An aspartate sits on a helix of the relaxosome protein TraM from Enterobacteriaceae, a lone charge with methionine, leucine and isoleucine for neighbours. The largely helical surface around it is the site for a 63-residue minibinder. All structures and binding effects described here come from computation, not from experiment.

Target sequence: MPRKNIYFKDKIDREIEGILEIERQKGATPSESSYSSMVNELVRLGLMVYKSREDGDSLDLEGFRRDVIKKVAGSREGIMILTAMVSEMYMGHKGLTDMAQLDALISENITAINSAEAAAENQHFVTDK

Starting binder: PLFLIFFFQLYDGYSEHSAKKFINIYRKYGLEISEDENGKYIFKHKGKKYILDPKNRTIREIQ

Backbone model:
Amino acid sequence: MPRKNIYFKDKIDREIEGILEIERQKGATPSESSYSSMVNELVRLGLMVYKSREDGDSLDLEGFRRDVIKKVAGSREGIMILTAMVSEMYMGHKGLTDMAQLDALISENITAINSAEAAAENQHFVTDK
Amino acid sequence: PLFLIFFFQLYDGYSEHSAKKFINIYRKYGLEISEDENGKYIFKHKGKKYILDPKNRTIREIQ
Repeated sequence: MPRKNIYFKDKIDREIEGILEIERQKGATPSESSYSSMVNELVRLGLMVYKSREDGDSLDLEGFRRDVIKKVAGSREGIMILTAMVSEMYMGHKGLTDMAQLDALISENITAINSAEAAAENQHFVTDK
Repeated sequence: PLFLIFFFQLYDGYSEHSAKKFINIYRKYGLEISEDENGKYIFKHKGKKYILDPKNRTIREIQ
């Protein structure tokens, strides 16, 4: 296990000590091994980030978030376009010409979508109900 | 045209294109709807007047 002498900037040192003080208030006591283990853990995390950049596969959380939003929005738009087209084709195929029948058909499908979305939210997220 | 009211009040993220498709289908099936000079659509339902703005995906009730 190699030993190195390192100068820490005052701000960085204070932030590390602040983390250790919180952990000591939770019952952690061996101060030198806690400081060294904290620095090793922080450096390990920093190396993970650095290696991600160097490999060219850097994690881009904002880019990922934007990509997911775009694809979800595009998929919902596609579903709405198809709903309109299929509803018109169904009305034509069945010989239905009444606006109330069209409205009922479209509303039934959209209501089912809303119900499925609400069910998914209730299953995966805490709601205040 | 309950769906048109519901659609514009509750769904965001729709394009102007899909909004116009639904407006045109309802017009084909008998909805009396007029277009103003700004590209907004006006229709009546149960004695109430509505303005649809497909560009901004909004609907509001007017007198």

Target residues discussed here are numbered 76 and above, and lower numbers belong to the binder. At the start, the binder's second helix lays F22, I25, Y26 and Y29 across a hydrophobic strip that includes the target's M80, A84, M99, L102 and I106. The aspartate, D103, accepts hydrogen bonds from Y26 and the binder's N-terminal backbone. Each mutant is built on, and compared with, the best design so far, called the reference.

## Mutant 1

With F6M/S18Y/Y29V, predicted binding is sharply reduced, and no reliable pose emerges. In the reference, F6 only grazes the target, S18 hydrogen-bonds to E77, and Y29 rests against M91, T97, M99 and L102. Valine probably cannot cover that broad patch, although any of the three mutations could contribute.

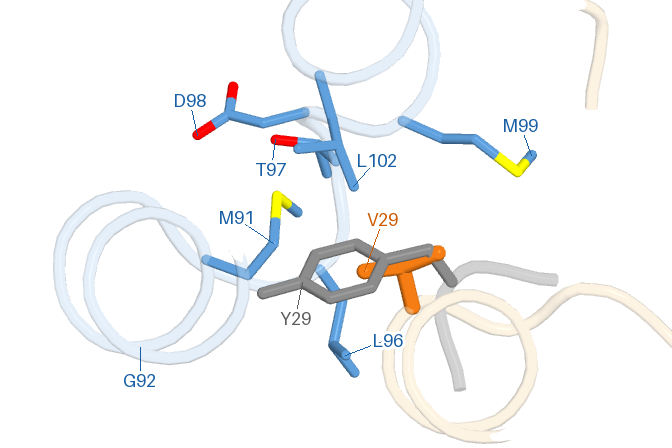
Y29V near the target's M91, T97, M99 and L102, with the old side chain gray, the new one orange and target residues blue. Dashes in these pictures mark polar contacts in a single prediction; the text follows the consensus of the predictions, so the two can differ.

## Mutant 2

I25L makes the modelled interaction stronger and becomes the reference. Both side chains touch A84, E88 and L102, so the difference may lie in shape: leucine branches farther from the backbone and generally suits a helix better.

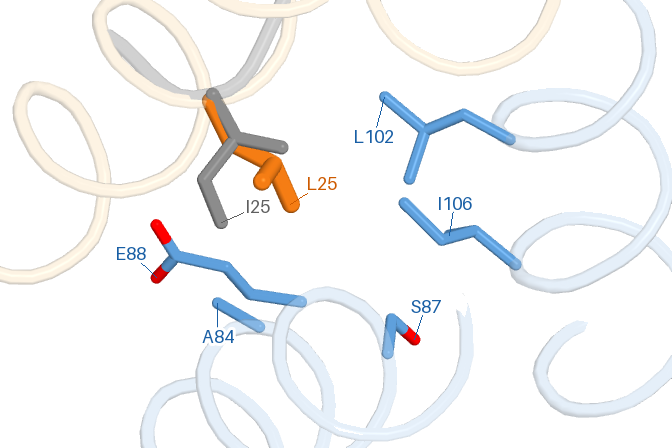
I25L beside the target's A84, E88 and L102.

## Mutant 3

P1R/Y11R/L25W is expected to be a much weaker binder, with no dependable pose. P1 has little contact to lose, but Y11 lies against M80, where a charge may be unwelcome. Tryptophan may also be too bulky for the space between A84, E88 and L102.

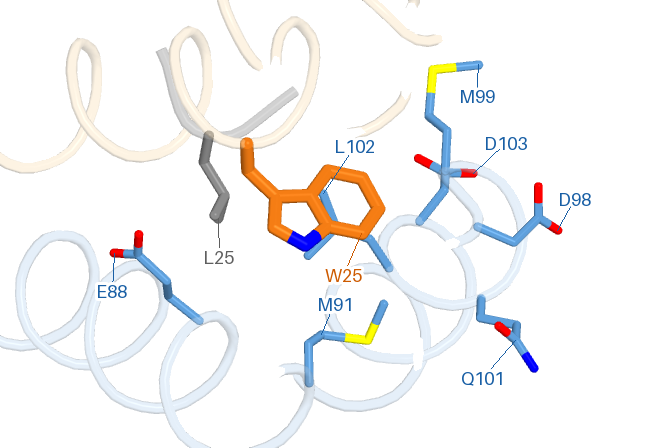
L25W, laid onto the reference pose, near the target's E88, M91 and L102.

## Mutant 4

For S18V/F22Y, predicted binding is improved, and both mutations are kept. V18 trades serine's hydrogen bond to E77 for packing against E77 and I81. Y22 retains the ring's contacts with M80, A84 and I106, gives up T83, and adds hydrogen bonding to the backbone of M80 and A84. The binder's K28 also settles against E88. Either mutation could account for the gain.

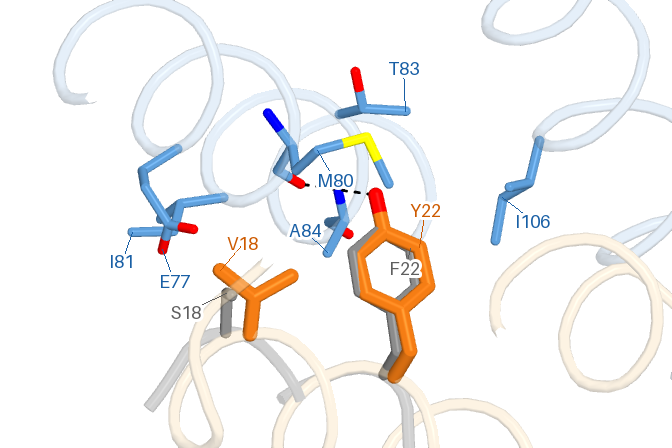
S18V and F22Y with the target's E77, M80, I81, A84 and I106.

## Mutant 5

D12P/L31Q leaves predicted binding essentially unchanged, so the reference stays. Neither residue at position 12 makes a lasting target contact. Q31 only brushes M99, which leucine packs against, while the backbone of L2 gains a hydrogen bond to D103. Small effects may be cancelling.

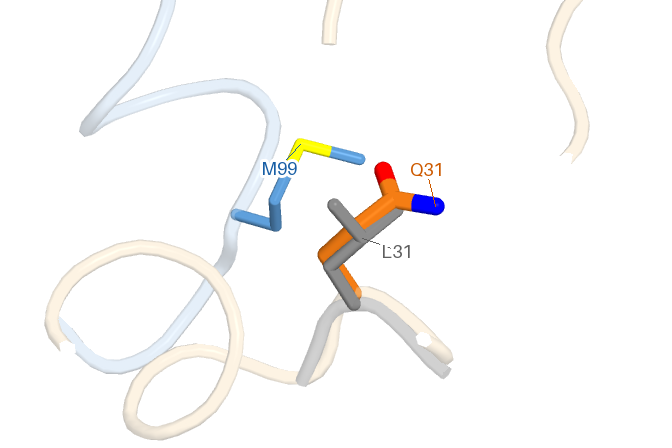
L31Q next to the target's M99.

## Mutant 6

The modelled interaction of L2N/Y14V is far weaker. In the reference, Y14 hydrogen-bonds to R76 and packs against R76 and M80; valine reaches only M80. N2 loses leucine's contact with D103, and neighbouring F3 loses M80, I106 and its backbone bond to D103. A new backbone bond from G13 to R76 apparently does not compensate.

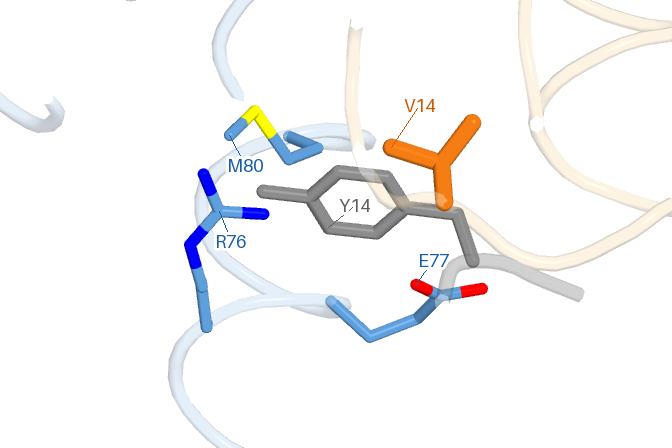
Y14V near the target's R76, E77 and M80.

## Mutant 7

L25K alone greatly reduces predicted binding and leaves no trustworthy pose. Lysine might seem a good partner for nearby E88, but leucine also touches A84 and L102. The likely cost is partly burying a charge where the target offers mostly hydrocarbon.

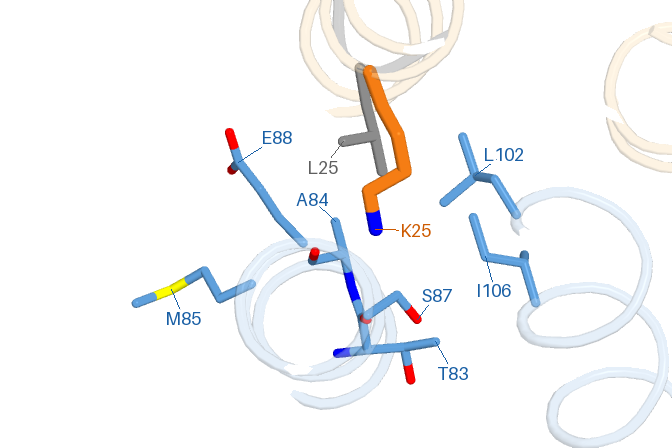
L25K, laid onto the reference pose, among the target's A84, E88 and L102.

## Mutant 8

Y14F/L25V is expected to be a weaker binder. Lacking the hydroxyl, F14 loses the hydrogen bond to R76, leaves R76 and M80, and just skims E77. The shorter V25 keeps E88 and L102 but misses A84. K28 also loses its packing on E88, although L2 gains a backbone bond to D103. Both mutations plausibly contribute.

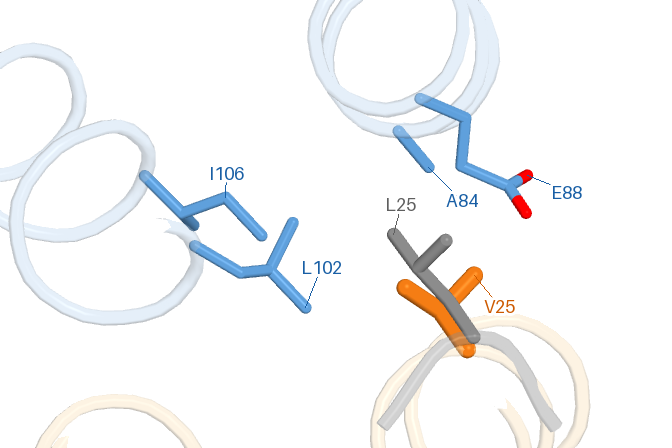
L25V with the target's A84, E88 and L102.

## Mutant 9

Predicted binding falls steeply for F6M/L25A/G30V, which has no reliable pose. F6 and G30 have only marginal target contacts, so suspicion falls on alanine, probably too small to fill leucine's place. Replacing the flexible loop glycine could also strain the binder.

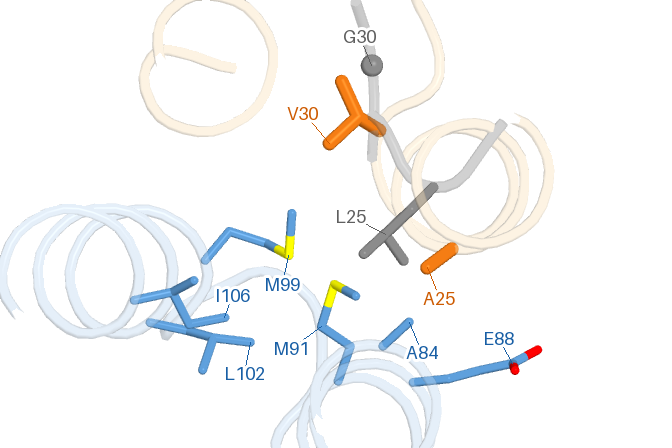
L25A and G30V near the target's A84, E88, M99 and L102.

## Mutant 10

L2N/F3L/Y11F gives a stronger modelled interaction and is carried forward. N2 and F11 have no lasting contacts, whereas L2 touches D103 and Y11 hydrogen-bonds to N114. L3 packs against M99 in place of phenylalanine's contacts with M80, I106, I110 and D103. F7 and K28 lose packing too. These contacts, mostly losses, do not explain the improvement.

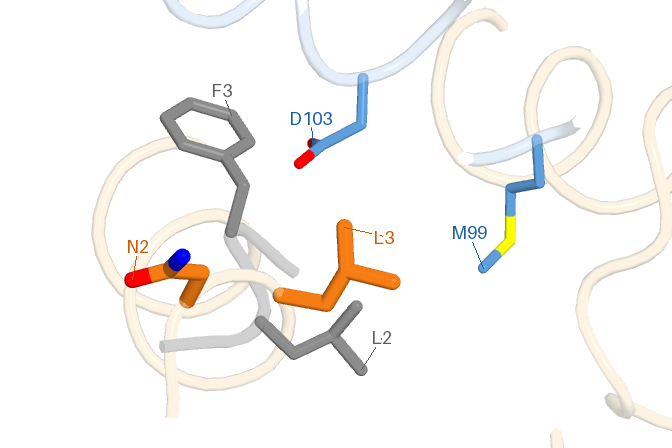
L2N and F3L near the target's M99 and D103, with the old binder laid onto the new pose.

## Mutant 11

With L10Q/Y14F, predicted binding is greatly reduced. F14 again loses R76 and M80, and the polar Q10 gives up leucine's slight contact with M80. L3 shifts from M99 to D103 and I106, P1 meets M99, and Y26 loses I106. The pattern suggests that Y14 helps hold this end of the interface, though L10Q may share the blame.

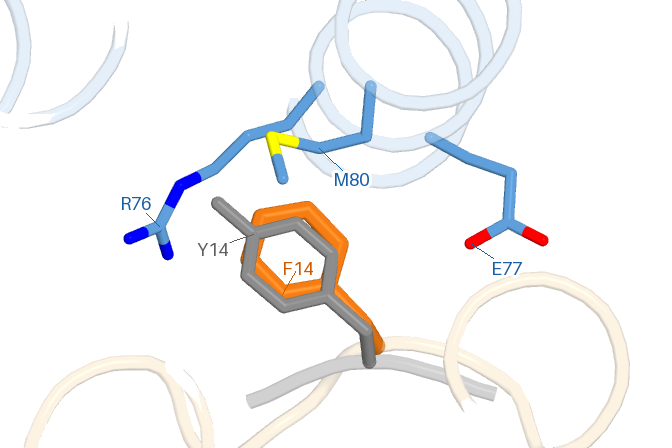
Y14F beside the target's R76, E77 and M80.

## Mutant 12

L3A/Y22R/L25N is expected to be a far weaker binder, and its pose is unresolved. The mutations remove the leucine against M99, the ring against M80, A84 and I106, and the leucine against L102. Charged and polar replacements probably suit this hydrophobic strip poorly.

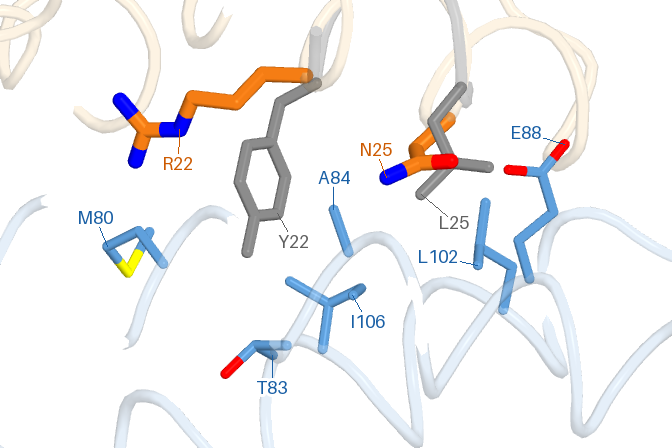
Y22R and L25N, laid onto the reference pose, near the target's M80, A84, L102 and I106.

## Mutant 13

D12P on its own improves predicted binding and joins the reference. Position 12 still makes no lasting target contact. Elsewhere, L3 leaves M99, the backbones of L3 and L4 hydrogen-bond to D103, and I5 packs against S107. Proline may act indirectly, by restricting the backbone of the first helix. In mutant 5, L31Q or the different background may have masked this benefit.

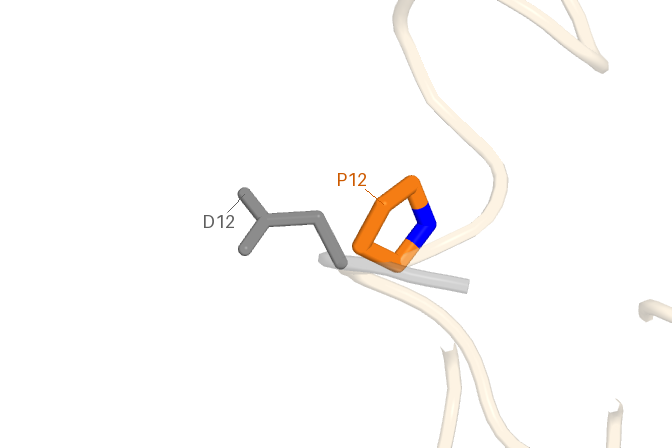
D12P, with no target residue close enough to be drawn.

## Mutant 14

The modelled interaction gets weaker with L4N. The backbone hydrogen bond from position 4 to D103 disappears. Asparagine has the same backbone donor as leucine, so the side chain presumably influences how this loop is positioned.

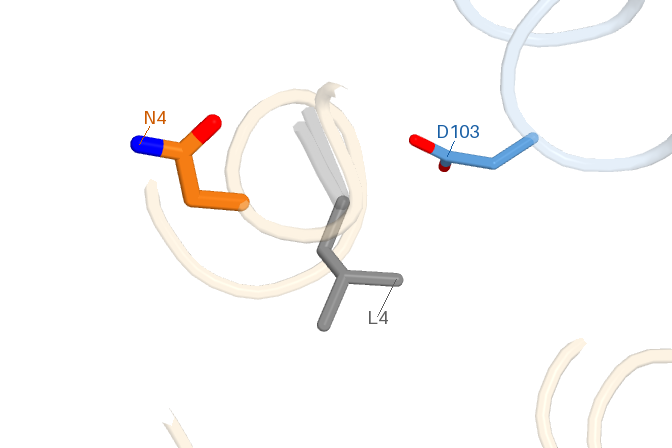
L4N near the target's D103.

## Mutant 15

L10E/Y26R brings a large reduction in predicted binding. R26 forms a salt bridge with D103 and still touches M99, but lacks tyrosine's packing against L102 and I106. E10 abandons M80 and I110. L4 and I5 also lose contacts, while L3 and F6 gain some. The salt bridge appears unable to repay the hydrophobic contact lost at the two mutated positions.

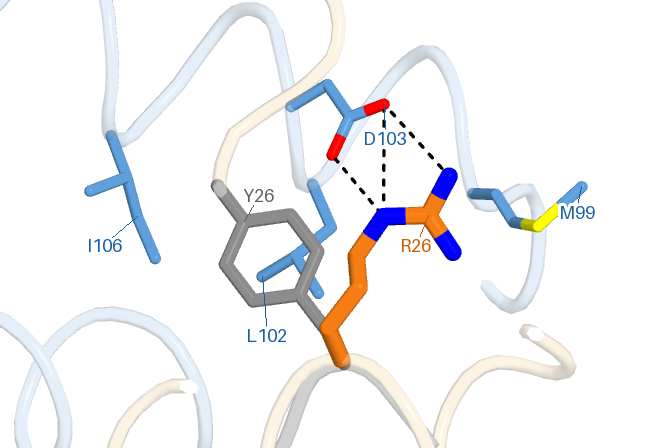
Y26R with the target's M99, L102, D103 and I106.

## Mutant 16

Y14F/Y29F is expected to be a weaker binder. F29 keeps all of tyrosine's contacts, including a backbone hydrogen bond with M99. F14 stays against R76, E77 and M80 this time, but cannot hydrogen-bond to R76. L3 loses its bond to D103, and L10 leaves M80. The missing hydroxyl at position 14 is the likelier cause, though it is not tested alone.

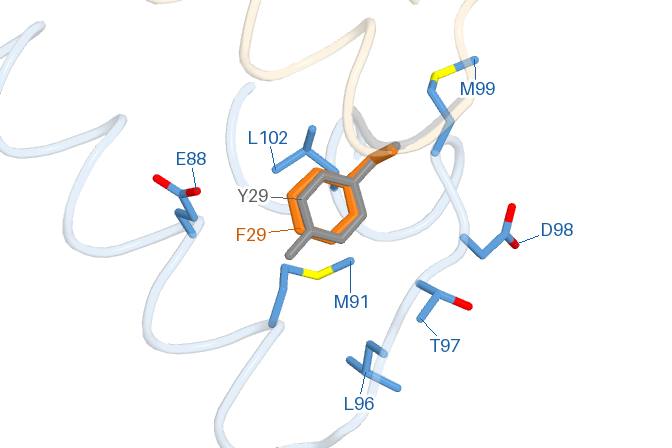
Y29F beside the target's M91, T97, M99 and L102.

## Mutant 17

For L31Y, the modelled interaction becomes much weaker. Tyrosine still packs against M99 and even adds a hydrogen bond to its backbone. However, Y26 loses M99, L10 loses M80, and L3 loses its bond to D103. The larger ring may displace the binder, so that one local gain costs contacts elsewhere.

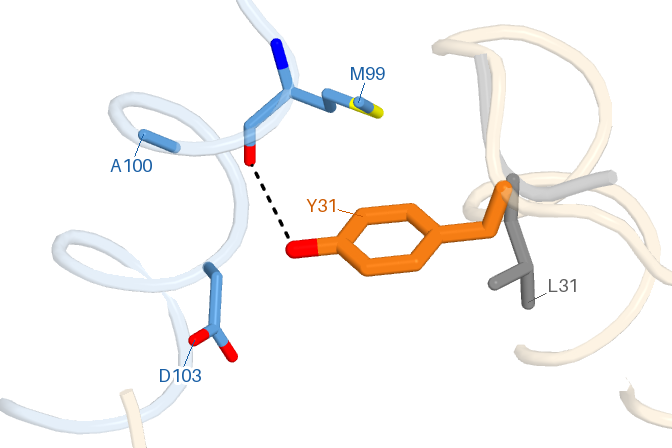
L31Y near the target's M99 and D103.

## Mutant 18

Predicted binding is strongly reduced by L10A/Y22F/Y26F. Both rings keep their packing, but F22 cannot hydrogen-bond to the backbone of M80 and A84, nor F26 to D103. A10 no longer reaches M80 or I110. L4 and I5 lose their contacts, although F6 gains I110. The hydroxyls probably matter, but their effect cannot be separated from that of shortening position 10.

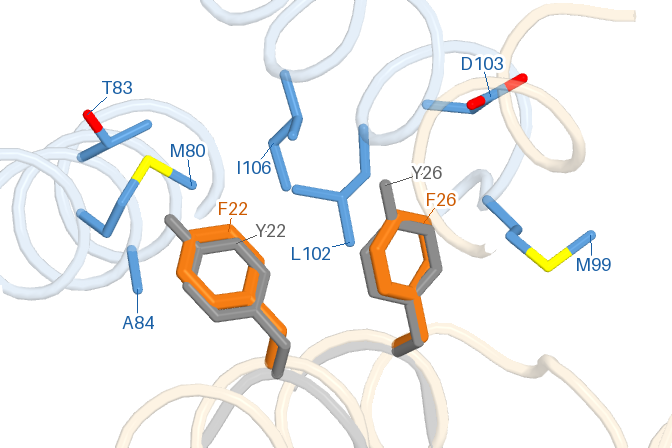
Y22F and Y26F with the target's M80, A84, D103 and I106.

## What the target wants

The best design is mutant 13, which carries L2N/F3L/Y11F/D12P/S18V/F22Y/I25L. It is expected to be a much stronger binder than the starting design, and its interface is modelled with confidence.

Final binder: PNLLIFFFQLFPGYSEHVAKKYINLYRKYGLEISEDENGKYIFKHKGKKYILDPKNRTIREIQ

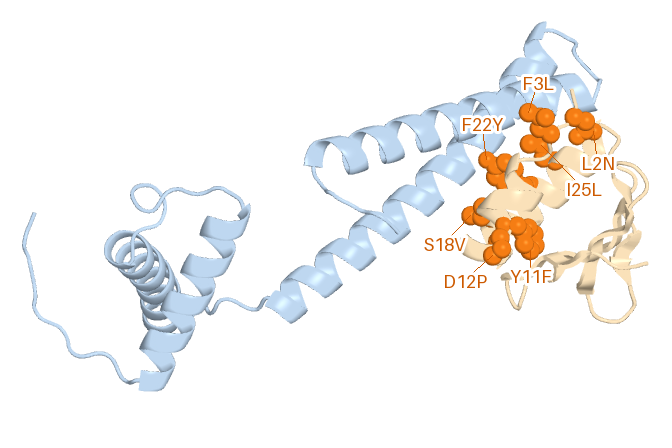
The final complex, with the target pale blue, the binder pale orange and side chains that differ from the start as orange spheres.

The predictions favor a hydrophobic face on the binder's second helix, built from positions 22, 25, 26 and 29. The clearest preference is at 25, where leucine outperforms isoleucine and lysine fares far worse. Position 29 appears to need an aromatic ring over M91, M99 and L102. Tyrosine is favored at 14, 22 and 26, where it combines packing with hydrogen bonds to R76, the backbone of M80 and A84, and D103, respectively. That evidence comes from combined mutations.

Around this core, the models favor medium-sized hydrophobic side chains: L10 against M80 and I110, V18 against I81, and L31 against M99. Leucine at 4 and proline at 12 seem to help present the N-terminal backbone to D103.

The predictions argue against charges on the hydrophobic strip, even beside E88 or D103, against shrinking the core side chains, and against a bulky ring at 31. An added hydrogen bond or salt bridge seems worthwhile only when the surrounding packing survives.